The surface this binder covers is formed mainly by two helical stretches of the target, with their neighbouring loops and part of a strand. It combines hydrophobic side chains with polar and charged ones. The target is a UspA domain-containing protein from unclassified Candidatus Epulonipiscium, possibly one domain of it, and the binder is an antibody Fv.

Target sequence: MKKVLVCITIQQNSKRLMDKGKEVATEFGAELHVLHIRMGATIFDTPTSHQLFEELFAYGSEIGGEVHFLCSSNVTKTISDFIKENKISHLVVGSTSQNASTVLEELQRKIKSLDEIIVVERAKV

Starting heavy and light chains: VH: QVQLQQSGPGLVKPSQTLSLTCTVAGGSDDDSIYFWSWIRQPAGKGLEWIGRISDGGRTNYNPSLKSRVTISVDTSKNQFSLRLSSVTAEDTAVYYCARAEFLSSLDSSAMAVWGKGTTVTVSS VL: AIRMTQSPSSLSASVGDRVTITCQASQDIDDDLNWYQQKPGKAPKLLIYVYNVLHTGVPSRFSGSGFGTDFTFTISSLQPEDIATYYCQQSFSFPLTFGQGTKLEIK

Predicted starting complex, target first:
């Protein structure tokens, strides 16, 4: 059974990540899951941030995804736990730094049940 | 609570290899991703990042030191180590080990746990 | 390497004062900035990560702001125990680099 997880932030560019997730899910006949992790005490306090949050989650549901919102103080642990608990086979993430490529390599190494990690470069949008 | 316990000699002769070890105490979390880092600070000066290593053995080194530095990890002993070859008086500093954590994102890290430091003097 | 420039290099302030330290990156580092406190003879301590999130146990008088190349660290009401040197540090690209530090003293 194949399941695709898309990890998003609350940014306009996140629709491209969800589109890639939908593409992968369609390819494998897989469930689509969309996850946003709210970190620390940082809350989107502006009206634009609240509007964009709602727009992105509505879009995730519109394209057939199950949308998830979690709070965490440790992003890598939360993603790892989610992948294991939900038996995610494909992870779609965005990346903007050199750290991301090395972190993604470690994530793949630690979570051997993952078939593939797909990186969408957000800086090219 | 995780603690980083540093060990190694405080005096090293010029041209020799500085060797320091950091032992991780207080448990580990297999589901988290950590990078094990070395940082140094000459007396009265700022902090210089030396490099880091993952549990899987992937390293990143400061280019200014890359030809002389090796960082290694031994997960069976909960230890990671620094070797700095061909030392000179310019390598005299306090050396810190630290655990880098990804608290807010996959592409941003912070050194959240630090060892107490080892004063290393390079002298004849 | 990305240079991190802090201002001022040192300052003195009275208990209860608002203290502001700035950090400028030589290129855009997005939100990838951390702040550390180092008391004399001690290791640095993480205060703030990703420019504005307080690390666990850090008092709310500490805050951060900025984005891109210009970042600000603020102590809203200075306390005697805040005597330290403060460092910014970027995690955007290798090598990871620190600012030169800002020494804070109480008058």
């Amino acid at each position: 059974m194949k399941k695709v997880l898309v990890c998003i932030t609350i940014q306009q560019n996140s629709k491209r990540l969800m589109d890639k997730g939908k593409e992968v899910a369609t390819e494998f006949g897989a469930e689509l899951h969309v996850l946003h992790i709210r970190m620390g005490a940082t809350i989107f306090d502006t009206p634009t941030s609240h509007q964009l949050f709602e727009e992105l989650f509505a879009y995730g549901s519109e394209i057939g995804g199950e949308v998830h919102f979690l709070c965490s103080s440790n992003v890598t642990k939360t993603i790892s736990d989610f992948i294991k608990e939900n038996k995610i086979s494909h992870l779609v993430v965005g990346s903007t730094s050199q750290n991301a490529s090395t972190v993604l390599e470690e994530l793949q190494r630690k979570i051997k049940s993952l078939d593939e990690i797909i990186v969408v470069e957000r800086a090219k949008v | 609570q995780v603690q980083l316990q540093q060990s190694g000699p405080g005096l090293v002769k010029p041209s020799q290899t500085l060797s320091l070890t950091c032992t991780v105490a207080g448990g580990s979390d297999d589901d988290s991703i950590y990078f094990w880092s070395w940082i140094r600070q000459p007396a009265g000066k700022g902090l210089e990042w030396i490099g880091r290593i993952s549990d899987g053995g992937r390293t990143n080194y400061n280019p200014s030191l890359k030809s002389r530095v090796t960082i290694s990890v031994d997960t069976s002993k909960n230890q990671f180590s620094l070797r700095l070859s061909s030392v000179t008086a310019e390598d005299t500093a306090v050396y810190y080990c630290a655990r880098a954590e990804f608290l807010s994102s996959l592409d941003s890290s912070a050194m959240a746990v630090w060892g107490k430091g080892t004063t290393v003097t390079v002298s004849s | 390497a990305i240079r991190m420039t802090q201002s001022p290099s040192s300052l003195s302030a009275s208990v209860g004062d608002r203290v502001t330290i700035t950090c400028q990156a030589s290129q855009d580092i997005d939100d990838d900035l951390n702040w550390y406190q180092q008391k004399p003879g001690k290791a640095p301590k993480l205060l703030i990560y990703v420019y504005n999130v307080l690390h666990t146990g850090v008092p709310s008088r500490f805050s951060g702001s900025g984005f891109g190349t210009d970042f600000t660290f603020t102590i809203s009401s200075l306390q005697p125990e805040d005597i330290a040197t403060y460092y910014c540090q970027q995690s955007f690209s290798f090598p990871l680099t620190f600012g030169q530090g800002t020494k804070l003293e109480i008058k």

Every structure and binding effect here, however plausible, is computed rather than measured. Numbering runs sequentially along each chain. Binder residues are marked heavy or light, and each mutant is compared with the parent, the best design so far.

The first mutant combines heavy p.Asp55Tyr with light p.Phe94Met, and predicted affinity decreases sharply. In the parent, heavy Asp55 grazes target Glu106, Arg109 and Lys110, while light Phe94 rests against target Gln98. The mutant cannot be placed reliably, so its contacts offer no explanation.

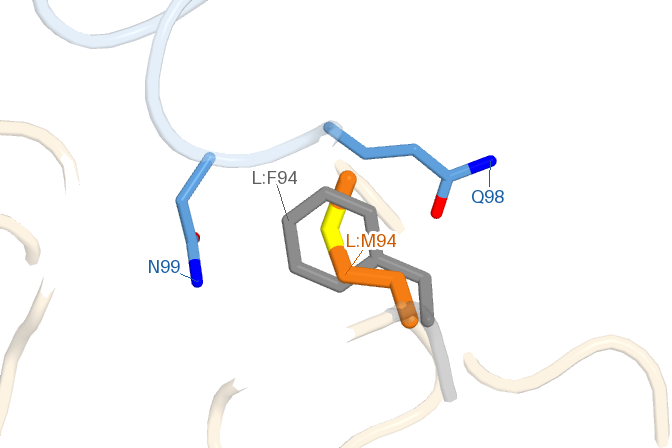
Light p.Phe94Met, laid onto the parent's pose near target Gln98 and Asn99, with the old side chain gray, the new one orange and target residues blue. In every panel, a dashed line is a polar contact in that particular model; only those that persist from model to model count as bonds in the text.

Heavy p.Ser32Ile, p.Ser54Lys and p.Leu103Phe, with light p.Ser93Asn, score far below the parent. The heavy serines originally hydrogen-bond to target Asn74 and Glu106, respectively. Larger side chains might crowd those sites, but the modelled placement is too uncertain to tell.

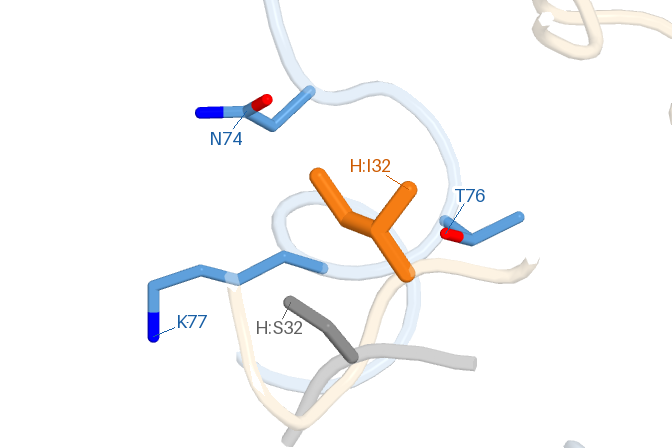
Heavy p.Ser32Ile near target Asn74, Thr76 and Lys77.

Pairing heavy p.Asp107Thr with light p.Phe94Met leaves predicted affinity about unchanged, and the parent stays. Threonine gives up the aspartate's hydrogen bonds to target Thr96 and Ser97, though light Phe92 gains a backbone bond to the latter. Methionine only brushes target Gln98. Its tolerance here casts suspicion on heavy Tyr55 in the first mutant.

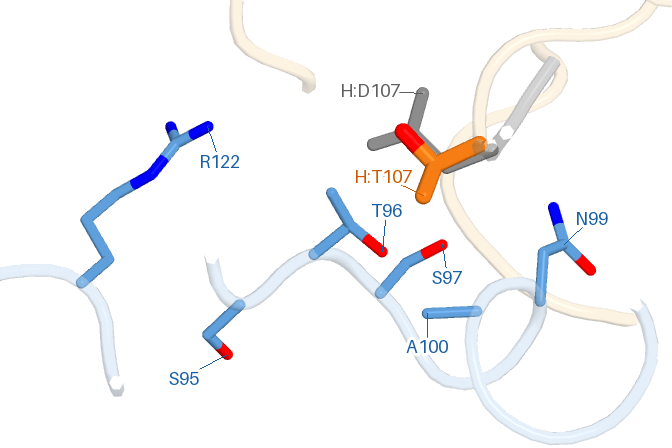
Heavy p.Asp107Thr beside target Thr96, Ser97 and Ala100.

With heavy p.Asp31Asn and p.Ala112Val, predicted affinity increases. Heavy Asp31 forms salt bridges with target Lys77 and Lys84, but also sits near the negative target Asp81. Neutral asparagine hydrogen-bonds to both target Asp81 and Lys84, so relief of repulsion plausibly outweighs the lost salt bridges. Heavy position 112 has no lasting target contact, though an indirect contribution is possible. Both replacements carry forward.

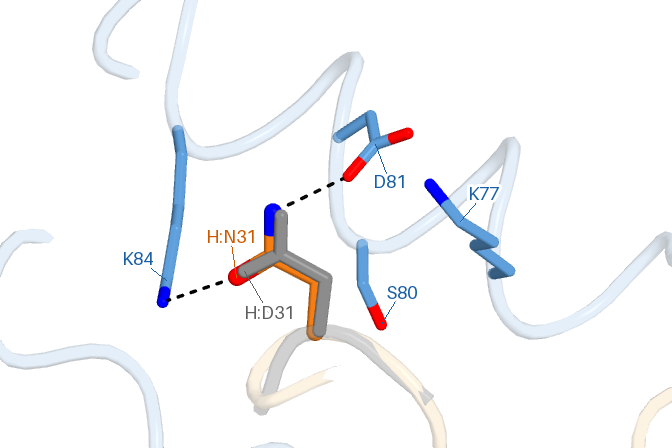
Heavy p.Asp31Asn among target Lys77, Ser80, Asp81 and Lys84.

Heavy p.Asp30Glu with p.Ser109Asp scores level with the parent and is not kept. The longer heavy Glu30 preserves a backbone hydrogen bond to target Lys110. Heavy Asp109 adds a bond to target Asn99, while heavy Gly56 loses one to target Glu106, and these changes may cancel.

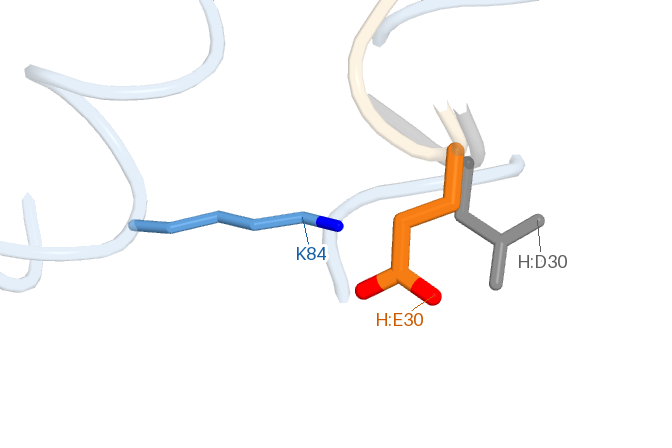
Heavy p.Asp30Glu near target Lys84.

Heavy p.Ser32Gly, p.Leu103Phe and p.Ser109Leu, together with light p.Phe92Leu, come out ahead in the prediction. Heavy Phe103 trades the leucine's contacts with target Asn74 and Val75 for target Met39, whose flexible, sulfur-containing side chain suits an aromatic ring. Heavy Leu109 lies against target Asn99, which serine scarcely reaches. Heavy Gly32 retains a backbone bond to target Lys110, and light Leu92 has no persistent contact. Closer packing may explain the gain, but no replacement is isolated. This mutant becomes the parent.

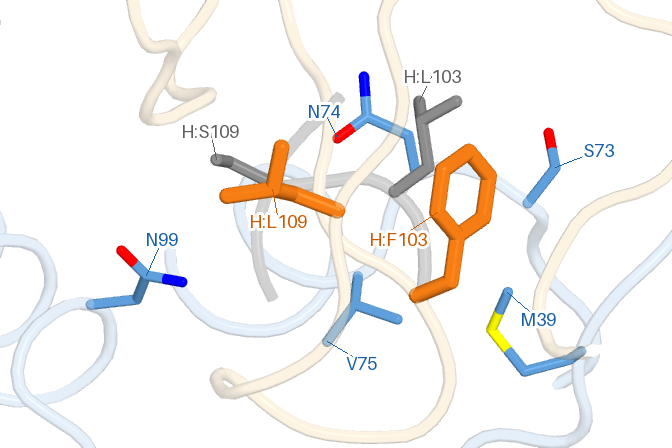
Heavy p.Leu103Phe and p.Ser109Leu with target Met39, Asn74, Val75 and Asn99.

The calculation disfavors heavy p.Glu101Asp with p.Ser104Gly. Shortening heavy Glu101 removes a marginal contact with target Asn74. Heavy Ser104 sits against target Met39, which glycine hardly reaches, and glycine's flexibility may also loosen this CDR-H3 loop.

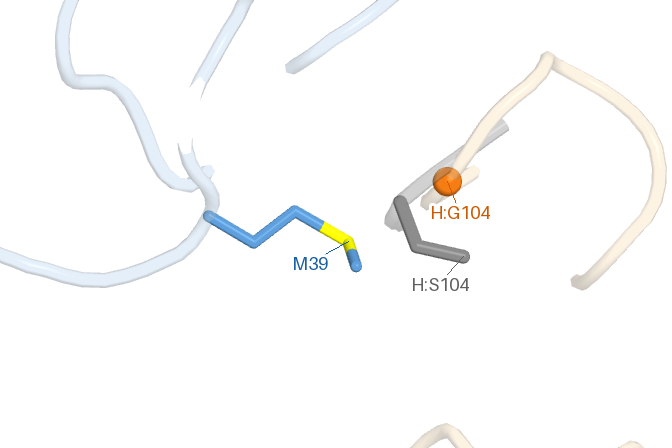
Heavy p.Ser104Gly beside target Met39.

A mutant carrying heavy p.Asp30Gly, p.Arg58Leu and p.Phe102His plus light p.Ser91Lys is expected to be a much weaker binder. Heavy Gly30 loses target Lys77 and Lys110, and heavy Leu58 cannot form the arginine's salt bridge with target Glu105. The smaller, more polar heavy His102 keeps target Val103 but loses Thr76 and Asn99. Light Lys91 makes only glancing contacts. The binder shifts and heavy Asn31 loses its hydrogen bonds, so the cost may be spread widely.

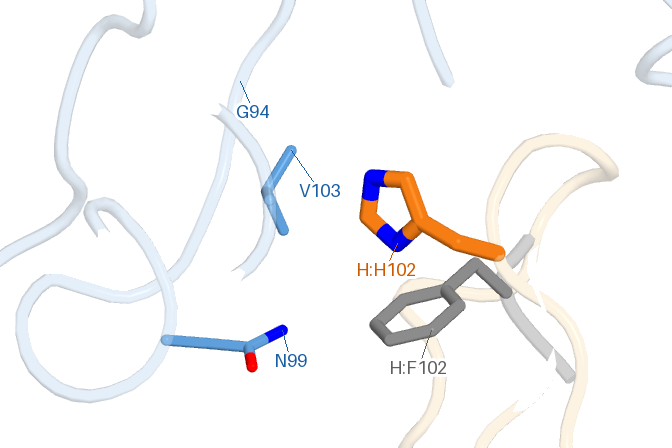
Heavy p.Phe102His near target Asn99 and Val103, with the parent laid onto the mutant's pose.

Heavy p.Asp30Glu, p.Tyr34Gln, p.Ser104Thr and p.Leu106Met fall far behind in the prediction. Heavy Gln34 loses the tyrosine's hydrogen bond to target Asn74, heavy Thr104 leaves target Met39, and heavy Glu30 merely skims target Lys110. Heavy Met106 reaches further among hydrophobic residues, adding target Ile79 and Leu107, but the binder moves. Extra hydrophobic contact apparently does not make up for the other changes.

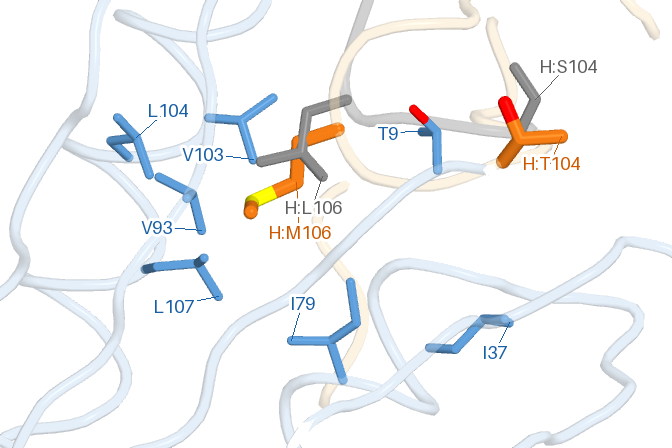
Heavy p.Leu106Met and p.Ser104Thr with target Ile37, Ile79, Val103 and Leu107.

Heavy p.Glu101Asp with light p.Val53Asn makes little predicted difference, so the parent remains. Both positions are peripheral before and after. The pose changes, exchanging the hydrogen bonds of heavy Asn31 for bonds from heavy Arg52 and Arg58 to target Asn99 and Ser101. Since heavy Asp101 is tolerated here, heavy Gly104 looks the likelier cause of that earlier pair's decline.

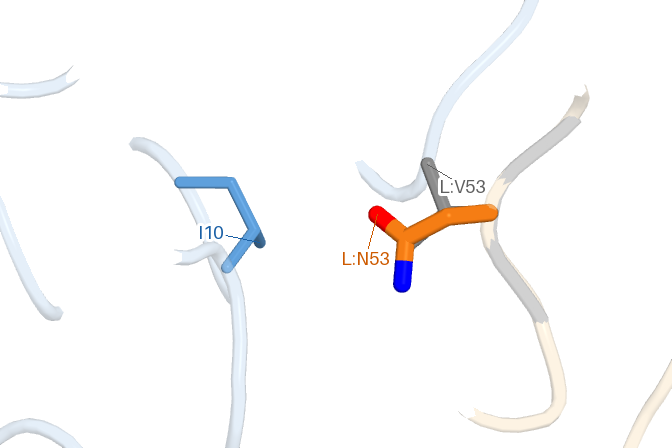
Light p.Val53Asn near target Ile10, with the parent laid onto the mutant's pose.

For heavy p.Ile33Val, p.Tyr34Trp and p.Asp55Glu with light p.Tyr49His, predicted affinity decreases steeply. Heavy Val33 keeps most of the isoleucine's contacts but loses target Lys110. Heavy Trp34 touches target Asn74 without hydrogen-bonding, and light His49 loses the tyrosine's bond to the backbone of target Gly40. Heavy Glu55 gains salt bridges to target Arg109 and Lys110 but approaches target Glu106, where repulsion may offset them.

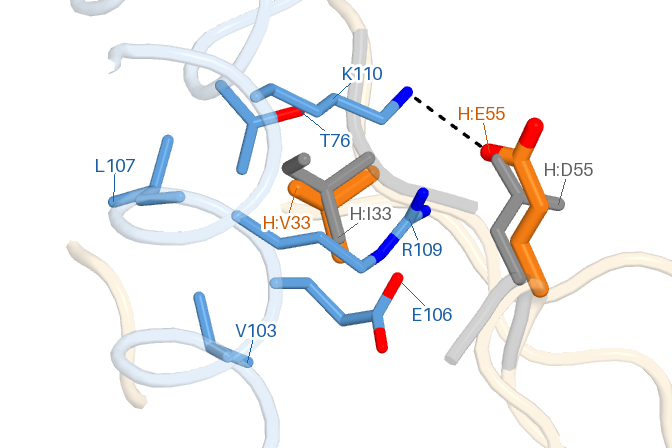
Heavy p.Ile33Val and p.Asp55Glu with target Thr76, Glu106, Arg109 and Lys110.

Heavy p.Tyr34Glu with light p.Tyr49Phe is strongly disfavored by the calculation. Glutamate still hydrogen-bonds to target Asn74, suggesting that this bond alone may not substitute for tyrosine. Light Phe49, lacking the hydroxyl, loses the bond to target Gly40 and most of its contact with target Met39. The binder shifts, and either replacement could be responsible.

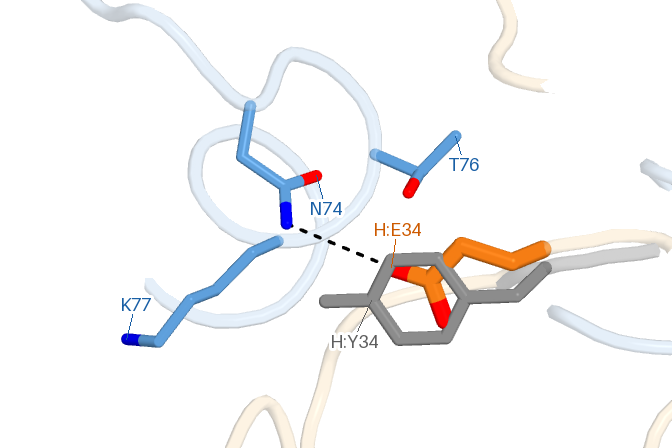
Heavy p.Tyr34Glu near target Asn74, Thr76 and Lys77.

Light p.Val53Asn with p.Phe94Ala is expected to be a stronger binder, and both are carried forward. Light Asn53 makes no sustained contact, and alanine surrenders most of the phenylalanine's contact with target Gln98 and Asn99. Meanwhile, heavy Arg52 gains a hydrogen bond to target Asn99, and heavy Arg58 to target Ser101 and Thr102. Removing the ring may let this polar patch settle against the heavy chain, although similar bonds appear in mutants that do not improve.

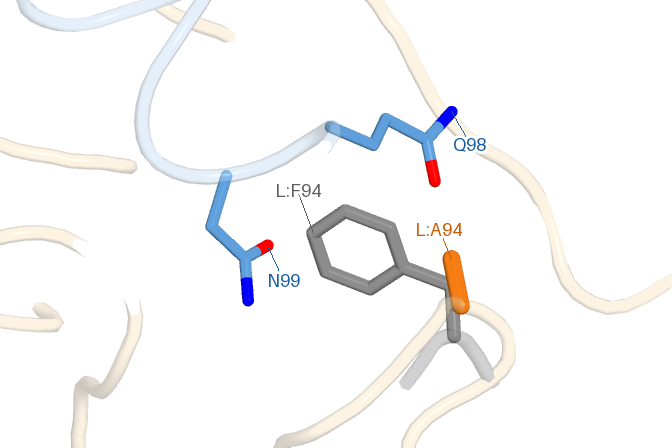
Light p.Phe94Ala beside target Gln98 and Asn99.

Heavy p.Ser104Gly with light p.Tyr51Ala scores below the new parent. Heavy Ser104 now hydrogen-bonds to the backbone of target Ile37, which glycine has no hydroxyl to do. Heavy Arg58 also loses its bonds to target Ser101 and Thr102. Light position 51 stays clear of the target, so suspicion again falls on the glycine.

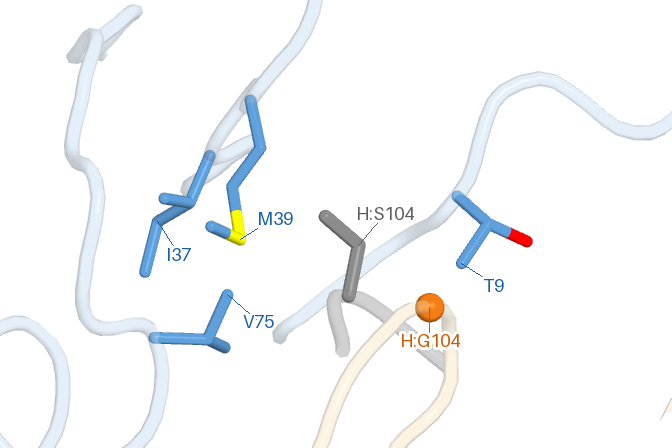
Heavy p.Ser104Gly near target Thr9, Ile37, Met39 and Val75.

Heavy p.Asp30Gly, p.Ile33Leu, p.Ser104Asn and p.Leu106Pro come out far behind in the prediction. Heavy Gly30 loses target Lys77, and heavy Asn104 exchanges the bond to target Ile37 for contact with target Thr9. Heavy Leu33 keeps the isoleucine's partners. Heavy Pro106 finds new hydrophobic neighbours but leaves target Val103, and its rigid backbone may distort the loop.

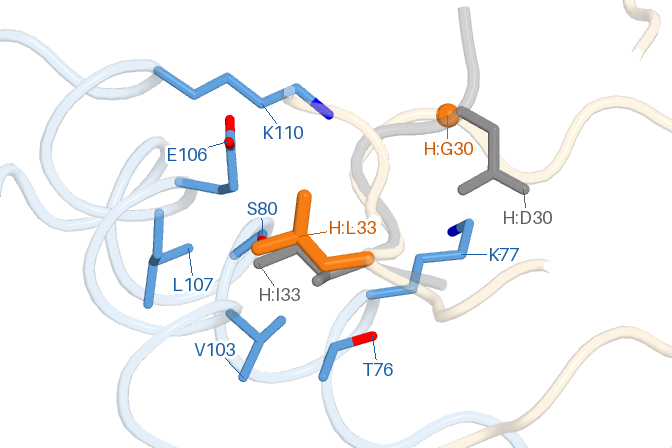
Heavy p.Ile33Leu and p.Asp30Gly with target Thr76, Lys77, Val103 and Lys110.

The best design overall is therefore the parent made with light p.Val53Asn and p.Phe94Ala. It also carries heavy p.Asp31Asn, p.Ser32Gly, p.Leu103Phe, p.Ser109Leu and p.Ala112Val, plus light p.Phe92Leu. Its predicted affinity is far above the starting design's, and its interface is modelled with confidence.

Final heavy and light chains: VH: QVQLQQSGPGLVKPSQTLSLTCTVAGGSDDNGIYFWSWIRQPAGKGLEWIGRISDGGRTNYNPSLKSRVTISVDTSKNQFSLRLSSVTAEDTAVYYCARAEFFSSLDSLAMVVWGKGTTVTVSS VL: AIRMTQSPSSLSASVGDRVTITCQASQDIDDDLNWYQQKPGKAPKLLIYVYNNLHTGVPSRFSGSGFGTDFTFTISSLQPEDIATYYCQQSLSAPLTFGQGTKLEIK

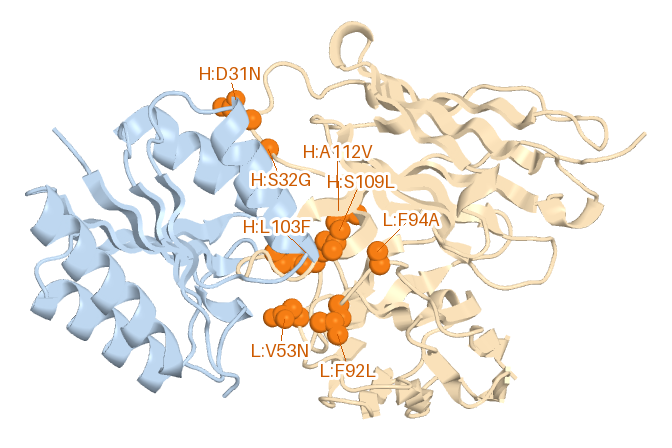
The final complex, with the target pale blue, the binder pale orange and side chains that differ from the start as orange spheres.

Against this target, the predictions favor a hydrophobic centre supplied by the heavy chain. Heavy Ile33 and Phe102 cover target Thr76 and Val103, heavy Leu106 meets target Ile79 and Val103, and heavy Phe103 joins light Tyr49 at target Met39. Heavy Leu109 adds a nonpolar surface against target Asn99.

Around that centre, they favor well-matched polar groups: a neutral amide at heavy 31 for target Asp81 and Lys84, an acid at heavy 30 near target Lys77, tyrosine at heavy 34 for target Asn74, and serine at heavy 104 for the backbone of target Ile37. Heavy Arg52 and Arg58 serve target Asn99 and Glu105, and a small side chain suffices at light 94.

The predictions argue against replacing heavy Tyr34, heavy Ser104 or light Tyr49, against glycine at heavy 30, and against enlarging heavy Asp55, although each of these changes comes with others. They also caution against placing an acid beside target Asp81 or Glu106, even when it offers a salt bridge nearby.